A lone arginine stands at the edge of this site, beside a stretch of β-strands rich in glycines and hydrophobic side chains. The target is a DUF995 domain-containing protein from Paracoccaceae, and the binder is a nanobody. All structures and binding outcomes here come from computation, and none has been measured.

Target sequence: MRISFLAFLLTAATLAAAEETPVSTETFRAYAEGWTLYFEEDGEPFGAEAFRRDGTVTWKPEGGPCIDGVWGGDETGRICFLYPEAMACWRITRDGDGKIARMEDGSLEIRIVGRDRRPLVCGDEPAI

Starting nanobody: EVQLVESGGGLVQAGGSLRLSCVASGIIIENDNMAWYRQPPGNERDWVATIYETLTLYADSVKGRFTVSRDNAKNTLYLQMNSLEPEDTATYYCWDDDNEIWGQGTLVTVSS

Structure prediction before any mutation:
Amino acid sequence: MRISFLAFLLTAATLAAAEETPVSTETFRAYAEGWTLYFEEDGEPFGAEAFRRDGTVTWKPEGGPCIDGVWGGDETGRICFLYPEAMACWRITRDGDGKIARMEDGSLEIRIVGRDRRPLVCGDEPAI
Amino acid sequence: EVQLVESGGGLVQAGGSLRLSCVASGIIIENDNMAWYRQPPGNERDWVATIYETLTLYADSVKGRFTVSRDNAKNTLYLQMNSLEPEDTATYYCWDDDNEIWGQGTLVTVSS
Repeated sequence: MRISFLAFLLTAATLAAAEETPVSTETFRAYAEGWTLYFEEDGEPFGAEAFRRDGTVTWKPEGGPCIDGVWGGDETGRICFLYPEAMACWRITRDGDGKIARMEDGSLEIRIVGRDRRPLVCGDEPAI
Repeated sequence: EVQLVESGGGLVQAGGSLRLSCVASGIIIENDNMAWYRQPPGNERDWVATIYETLTLYADSVKGRFTVSRDNAKNTLYLQMNSLEPEDTATYYCWDDDNEIWGQGTLVTVSS
């Protein structure tokens, strides 16, 4: 009776980690238009962005005032946001059931953690 | 040296039009986040319009009347101002956010 110990090394199946896949501009547009998207950085609330079908957006950073802007994307999946005194360009990937936005200059990574159809509430910010 | 130089300001009657130019030298503005600001006499500087690539954004007070654009071959930023009102009277400044430089300004006066 000959039993090889090498046969016991094959019983551990390693599950491959979920692979991130790129999200195209068109896929992101279909996901975001008409929605308010909610974002976290490292599990902490980062802000929310309301998307309108005319390409306008409203950004409300966590704890801050609303800021109006516009967005667009190109054929490569580069998604850019323009505000009065700021701009940011991002790439979106799908990570399992979630989505990750990475700023193109590598400085920031945030997660899309939910969406709803409610408009952002602006103009109730406390004075101080 | 690096400069932004505005031109095209002047005196115009209400309802008129002007086109402002901002010519850049010493830098290439093609991919820069560029803006127009204005400072009314005796007041703070106010944001007017911003352009990045093909995206444009306007202050509510000028939306539908003003158009920002860029000619990359001429390294020049433009502001087309239509339906001018006396409240548009200000010194207009070009701003390059990427290089953090201001132009010298050009005065626009809109009369009665």

Numbering runs sequentially along each chain, without an antibody scheme. The starting nanobody, the first lead, engages mainly through CDR2. Its Tyr52 rests on the target's Cys80, Leu82, Met87 and Cys89, while its Glu53 forms a salt bridge with that arginine, Arg78.

Step 1 is T50I, Y52N and L57F: a much worse binder, by prediction. In the current lead, these CDR2 residues all touch the target's Leu82, with Thr50 also hydrogen bonding to the target's Pro84 backbone and Tyr52 to its Arg78. The variant has no reliable pose. Losing a hydroxyl, losing a ring and adding bulk could each contribute.

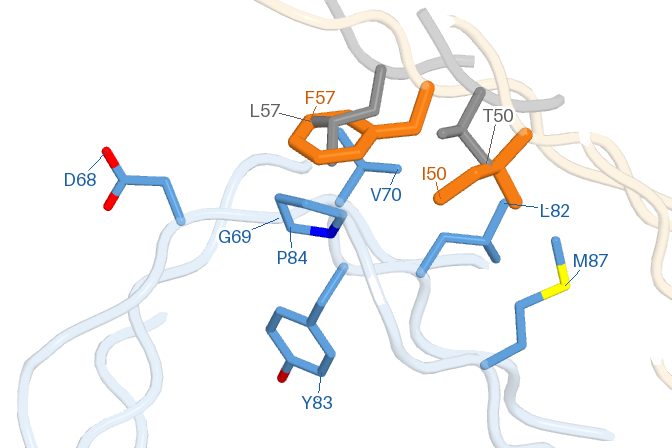
L57F and T50I near the target's Leu82, Tyr83 and Pro84, with old side chains in gray, new ones in orange and target residues in blue. Here and below, any dashes link polar atoms that lie close in one sampled model; the text goes by what most predictions agree on, which may be fewer bonds.

Step 2 combines N33I, E53Y and L57V, which prove highly beneficial for modelled binding. In CDR1, Asn33 touches only the target's Met87, whereas Ile33 reaches Cys80, Leu82, Met87 and Cys89, a nonpolar patch that plausibly prefers a hydrocarbon to an amide. Tyr53 gives up the salt bridge to pack against and hydrogen bond with the target's Asp74. Val57 keeps the leucine's contacts with the target's Leu82, Tyr83 and Pro84, but not Gly69.

The pose shifts too: Thr50 and Tyr52 lose their hydrogen bonds, and the backbone of the binder's Asn31 gains one to the target's Arg78. The credit cannot be divided, and all three mutations enter the current lead.

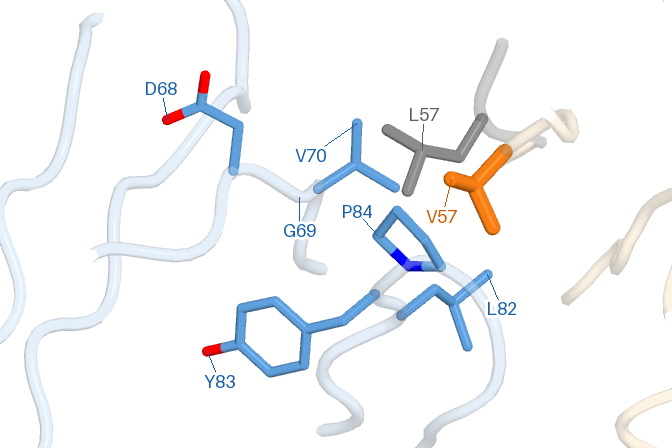
L57V beside the target's Gly69, Leu82, Tyr83 and Pro84.

Step 3 introduces N31L, I51E and V57A, and the computed consequence is greatly weakened binding. Leu31 keeps the backbone hydrogen bond and adds contact with the target's Asp74. Ile51 only grazes the target's Leu82, and Glu51 finds no lasting partner. Ala57 retains Leu82 but falls short of Tyr83 and Pro84. The binder's Glu30 also comes near the target's Glu75, so thinner packing and charge repulsion may both be involved.

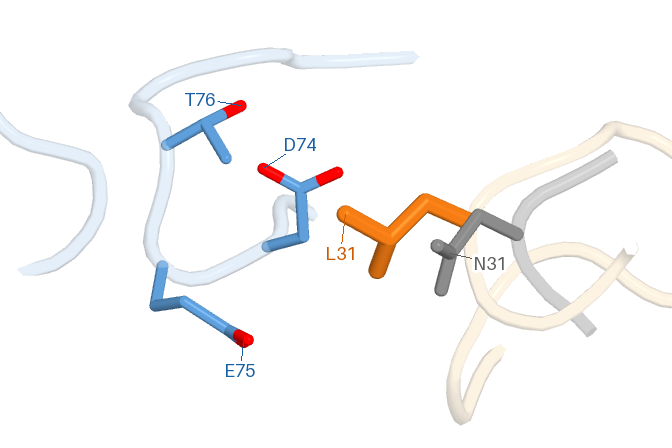
N31L next to the target's Asp74, Glu75 and Thr76.

Step 4 applies Y53L and D97V, and binding is predicted to be enhanced. Leu53 loses the tyrosine's hydrogen bond but lies against the target's Gly73 as well as Asp74. In CDR3, Val97 touches the target's Met87 just as Asp97 does. The likely advantage there is chemical, since valine suits a greasy methionine and spares the cost of stripping water from a carboxylate. Both mutations are carried forward.

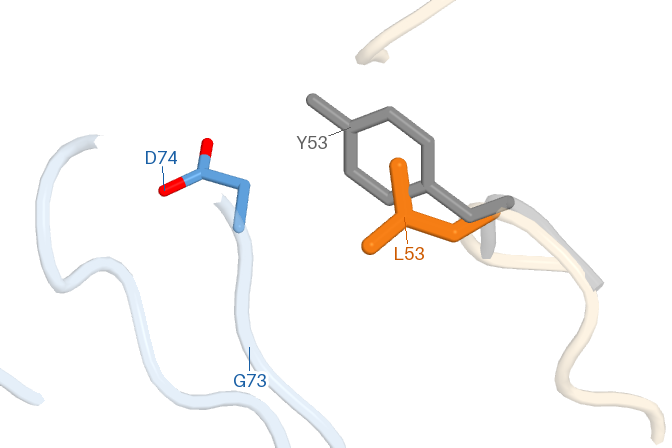
Y53L against the target's Gly73 and Asp74.

Step 5 tests L55V with V57I, and the variant is improved in modelled binding. Val55 stays on the target's Val70 and Trp71 but lets go of Gly72, which the binder's Tyr52 now covers. Val57 reaches only the target's Leu82 in this lead, while the longer Ile57 extends to Tyr83 and Pro84. The binder's Ile33 also picks up Leu82. Trimming one side chain and lengthening the other seems to seat CDR2 better, and both join the current lead.

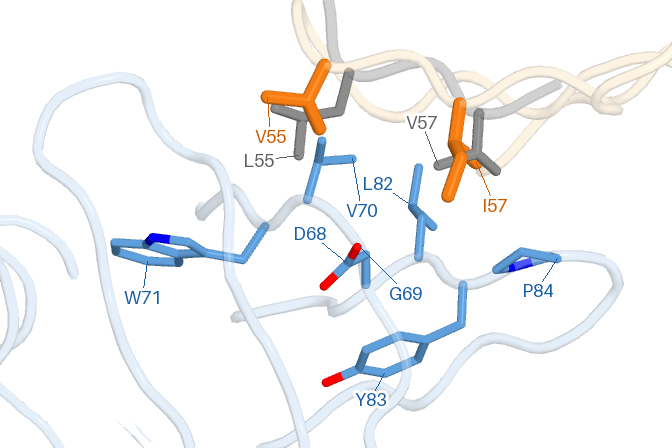
L55V and V57I along the target's Val70, Trp71, Leu82, Tyr83 and Pro84.

Step 6 makes I51L, I57T and D98N, and there is reason to expect far weaker binding. No dependable pose emerges. Ile51 has little target contact to lose, but threonine makes position 57 smaller and more polar opposite the target's Leu82, Tyr83 and Pro84. Asparagine also removes the charge with which Asp98, in CDR3, forms a salt bridge to the target's Arg78 in the current lead.

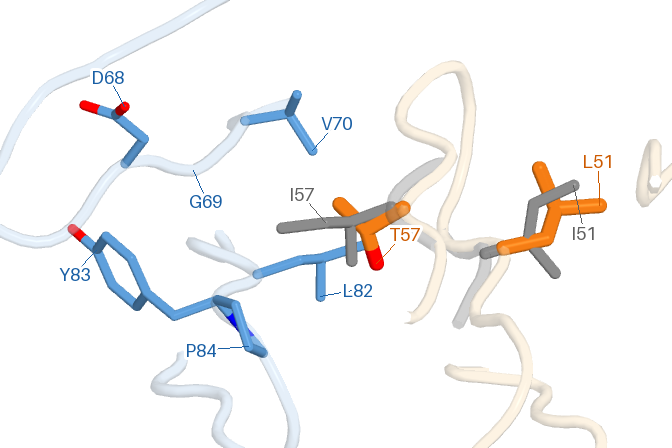
I57T and I51L laid onto the earlier pose, near the target's Val70, Leu82 and Pro84.

Step 7 is Y52T, L53I and I57M: a far poorer binder in the prediction, with an uncertain pose. The lead's Tyr52 spans the target's Gly72, Cys80 and Leu82 and hydrogen bonds to the Arg78 backbone, a reach that threonine probably cannot match. The other mutations stay hydrophobic but alter branching at established contacts, so they may share the cost.

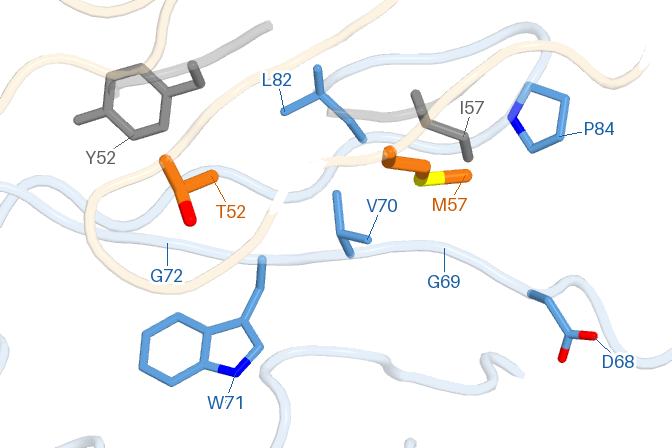
I57M and Y52T near the target's Val70, Gly72, Leu82 and Pro84.

Step 8 pairs V55H with I57E, which is very harmful to predicted binding. The complex cannot be placed with confidence. Val55 normally meets the target's Val70 and Trp71, and Ile57 its Leu82, Tyr83 and Pro84. A polar ring and a carboxylate are presumably poor partners for these largely nonpolar surfaces.

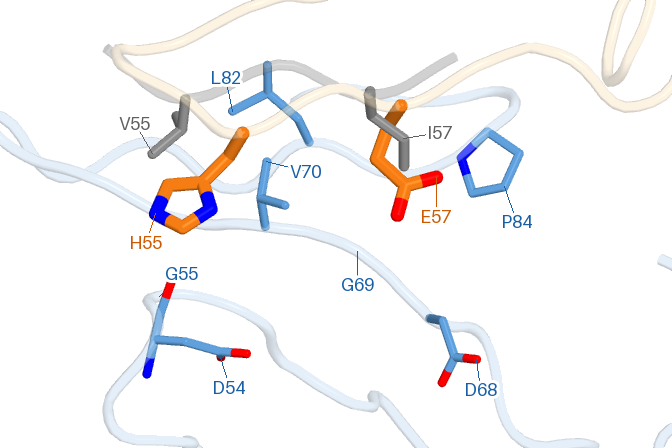
I57E and V55H near the target's Asp68, Val70, Leu82 and Pro84.

Step 9 brings I33V and T56D, and the expected consequence is roughly preserved binding. Val33 keeps the target's Cys80 and Met87 but no longer reaches Leu82. Position 56 merely brushes the target's Val70 as threonine, and Val70 and Leu82 as aspartate. A slightly smaller hydrophobe and a peripheral charge appear tolerable together, but the current lead stays as it is.

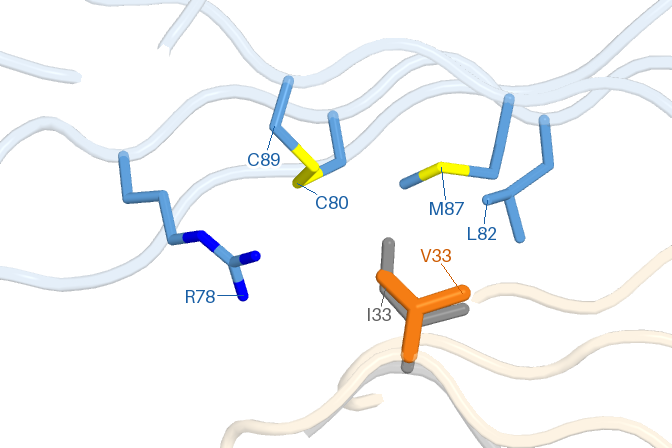
I33V facing the target's Cys80, Leu82, Met87 and Cys89.

Step 10 applies I33D, T56F and I57T, and binding is presumably much reduced. The nanobody adopts a different pose, in which Asp33 leaves the target's Cys80, Leu82 and Met87 for a salt bridge with its Arg117. Neither Phe56 nor Thr57 holds a consistent contact. Given that valine is tolerated at position 33, the result suggests that this patch disfavors charge, though the companion mutations may matter too.

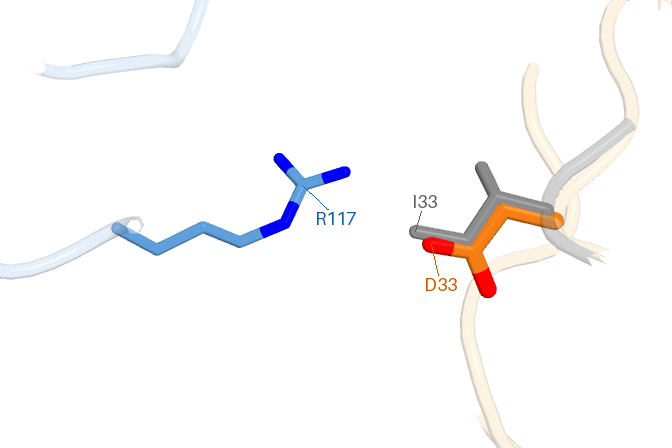
I33D and the target's Arg117, with the old binder laid onto the new pose.

Step 11 tests V55W with V97K, and computed binding is severely impaired. Trp55 keeps the target's Val70 and Trp71, adds Gly72 and hydrogen bonds to the Trp71 backbone. Lys97 still touches the target's Met87, but brings a charge there. Meanwhile the binder's Ile33 loses Leu82, its Leu53 loses Gly73, and its Asp98 approaches the target's like-charged Glu104. The tryptophan's local gains apparently fail to offset these disturbances.

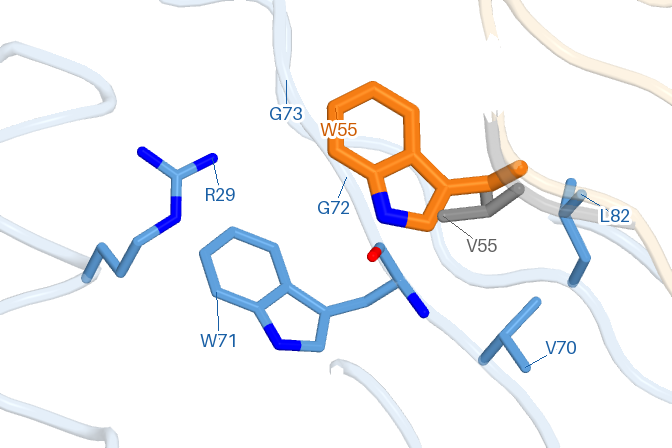
V55W beside the target's Val70, Trp71 and Gly72.

Step 12 makes Y52K, V55T and V97N, which are expected to leave binding far weaker. No trustworthy pose is found. Each mutation puts a polar or charged group on a nonpolar contact: position 52 on the target's Cys80 and Leu82, 55 on its Val70, and 97 on its Met87. Their combined polarity is a plausible cause.

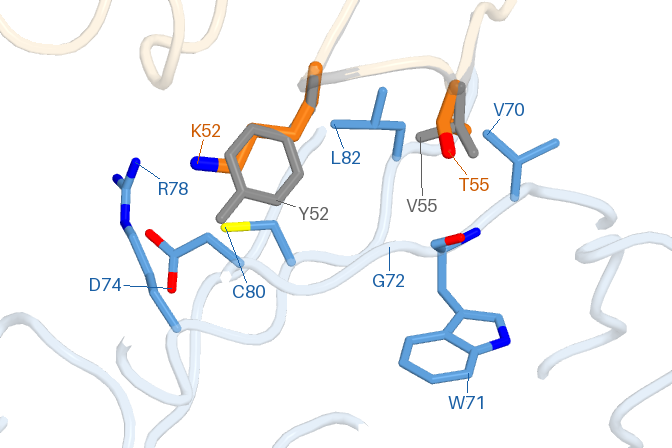
Y52K and V55T laid onto the earlier pose, near the target's Val70, Arg78, Cys80 and Leu82.

Step 13 is Y52K, V55L and D98Y: a much worse predicted binder, without a settled pose. Leu55 is compatible with the site in earlier leads, so suspicion falls mainly on the other two. Together they replace the tyrosine ring with a positive charge near the target's Arg78 and remove that arginine's acidic partner.

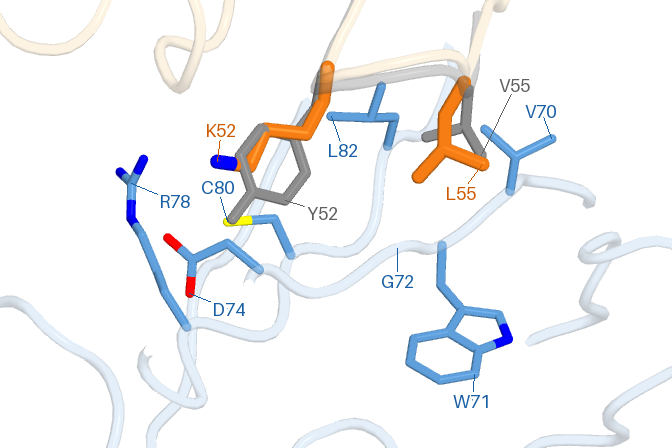
V55L and Y52K laid onto the earlier pose, near the target's Val70, Trp71, Arg78 and Leu82.

Step 14 pairs L53H with V55M, and this is harmful to modelled binding. His53 keeps the target's Asp74 but loses Gly73. Met55 extends beyond the target's Val70 and Trp71 to Gly72, Cys80 and Leu82, the surface that the binder's Tyr52 uses. Tyr52 in turn loses Gly72 and its hydrogen bond to the Arg78 backbone, which suggests that the longer side chain crowds it.

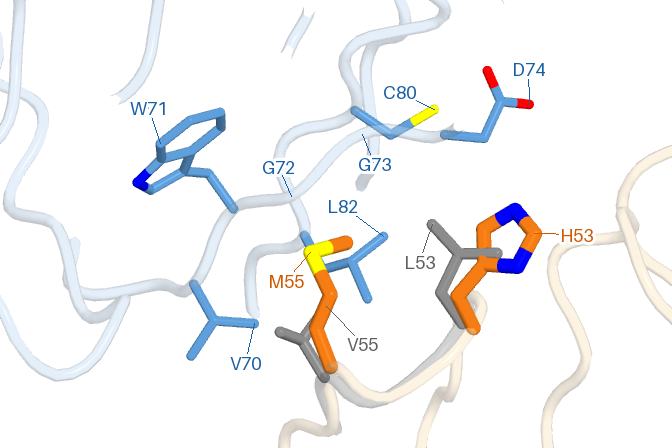
V55M and L53H along the target's Val70, Gly72, Asp74, Cys80 and Leu82.

Step 15 introduces Y52M and D98K, with sharply weakened binding as the predicted consequence. The pose is unresolved. Methionine keeps position 52 hydrophobic but lacks the flat ring and hydroxyl, and Lys98 would offer the target's Arg78 repulsion in place of a salt bridge.

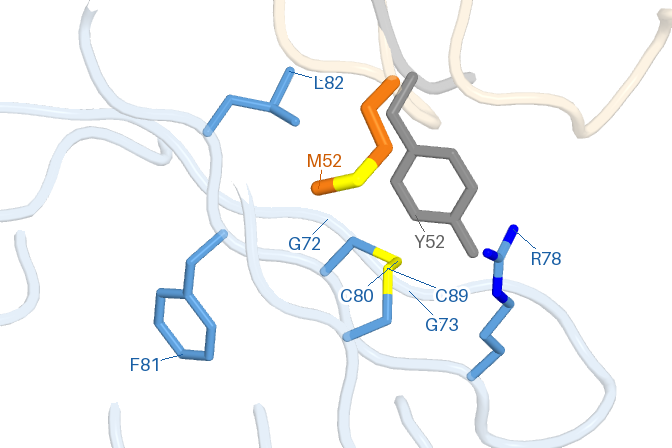
Y52M laid onto the earlier pose, near the target's Gly72, Arg78, Cys80 and Leu82.

Step 16 applies Y52N and D98S, and binding is likely to be greatly reduced. Again there is no reliable pose. Short polar residues replace the ring on the target's Cys80 and Leu82 and the charge facing its Arg78. Since serine is neutral, repulsion from position 98 is not needed for such a loss.

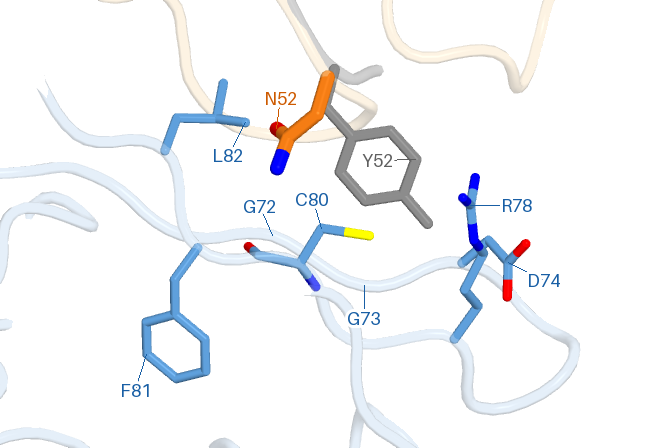
Y52N laid onto the earlier pose, near the target's Gly72, Arg78, Cys80 and Leu82.

Step 17 tests Y52S, I57G and D98G, and the variant is strongly impaired in predicted binding. In a shifted pose, Ser52 keeps only the target's Gly72, Gly57 skims its Val70, and Gly98 skims its Arg78 and Cys89. The binder's Ile33 slips off Leu82 and Met87, and its framework Trp47 leaves Pro84. A new hydrogen bond from the binder's Asn31 to the target's Glu75 seems small compensation for so much lost packing.

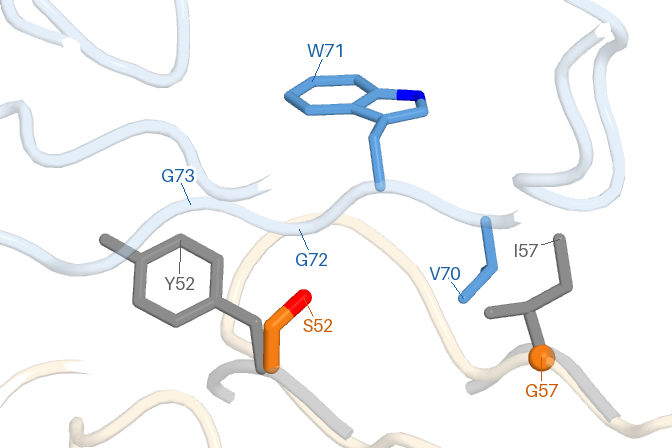
Y52S and I57G near the target's Val70, Trp71 and Gly72, with the old binder laid onto the new pose.

The best design overall is the lead from step 5, which differs from the start by N33I, E53L, L55V, L57I and D97V. It is predicted to bind far better than the starting nanobody, and its interface is modelled with confidence.

Final nanobody: EVQLVESGGGLVQAGGSLRLSCVASGIIIENDIMAWYRQPPGNERDWVATIYLTVTIYADSVKGRFTVSRDNAKNTLYLQMNSLEPEDTATYYCWDVDNEIWGQGTLVTVSS

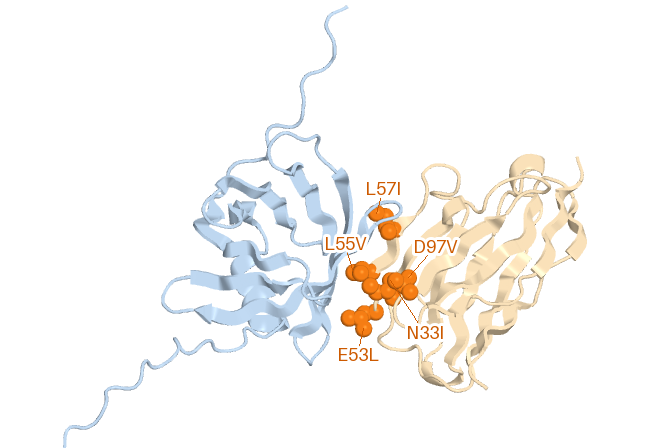
The final complex, with the target in pale blue, the binder in pale orange and side chains that differ from the start as orange spheres.

The predictions favor a binder that covers the target's Cys80, Leu82 and Met87 with well-fitted hydrophobic side chains. That means isoleucine or valine at binder position 33, valine at 97 and Tyr52 lying across the target's Gly72, Cys80 and Leu82. Around them, the preferred arrangement has Leu53 on the target's Gly73 and Asp74, a compact Val55 on its Val70 and Trp71, and Ile57 reaching its Leu82, Tyr83 and Pro84. The binder's Thr50 and Trp47 complete the cover of Leu82 and Pro84.

The favored polar contacts converge on the target's Arg78, through the binder's Asp98, Tyr52 and Asn31 backbone. Every variant that replaces Tyr52 or Asp98 is predicted to fare much worse, although neither is changed alone. The predictions also argue against charge at binder positions 33, 57 and 97, very small or polar residues at 57, and bulk at 55, where extra contacts appear to come at the expense of neighboring residues.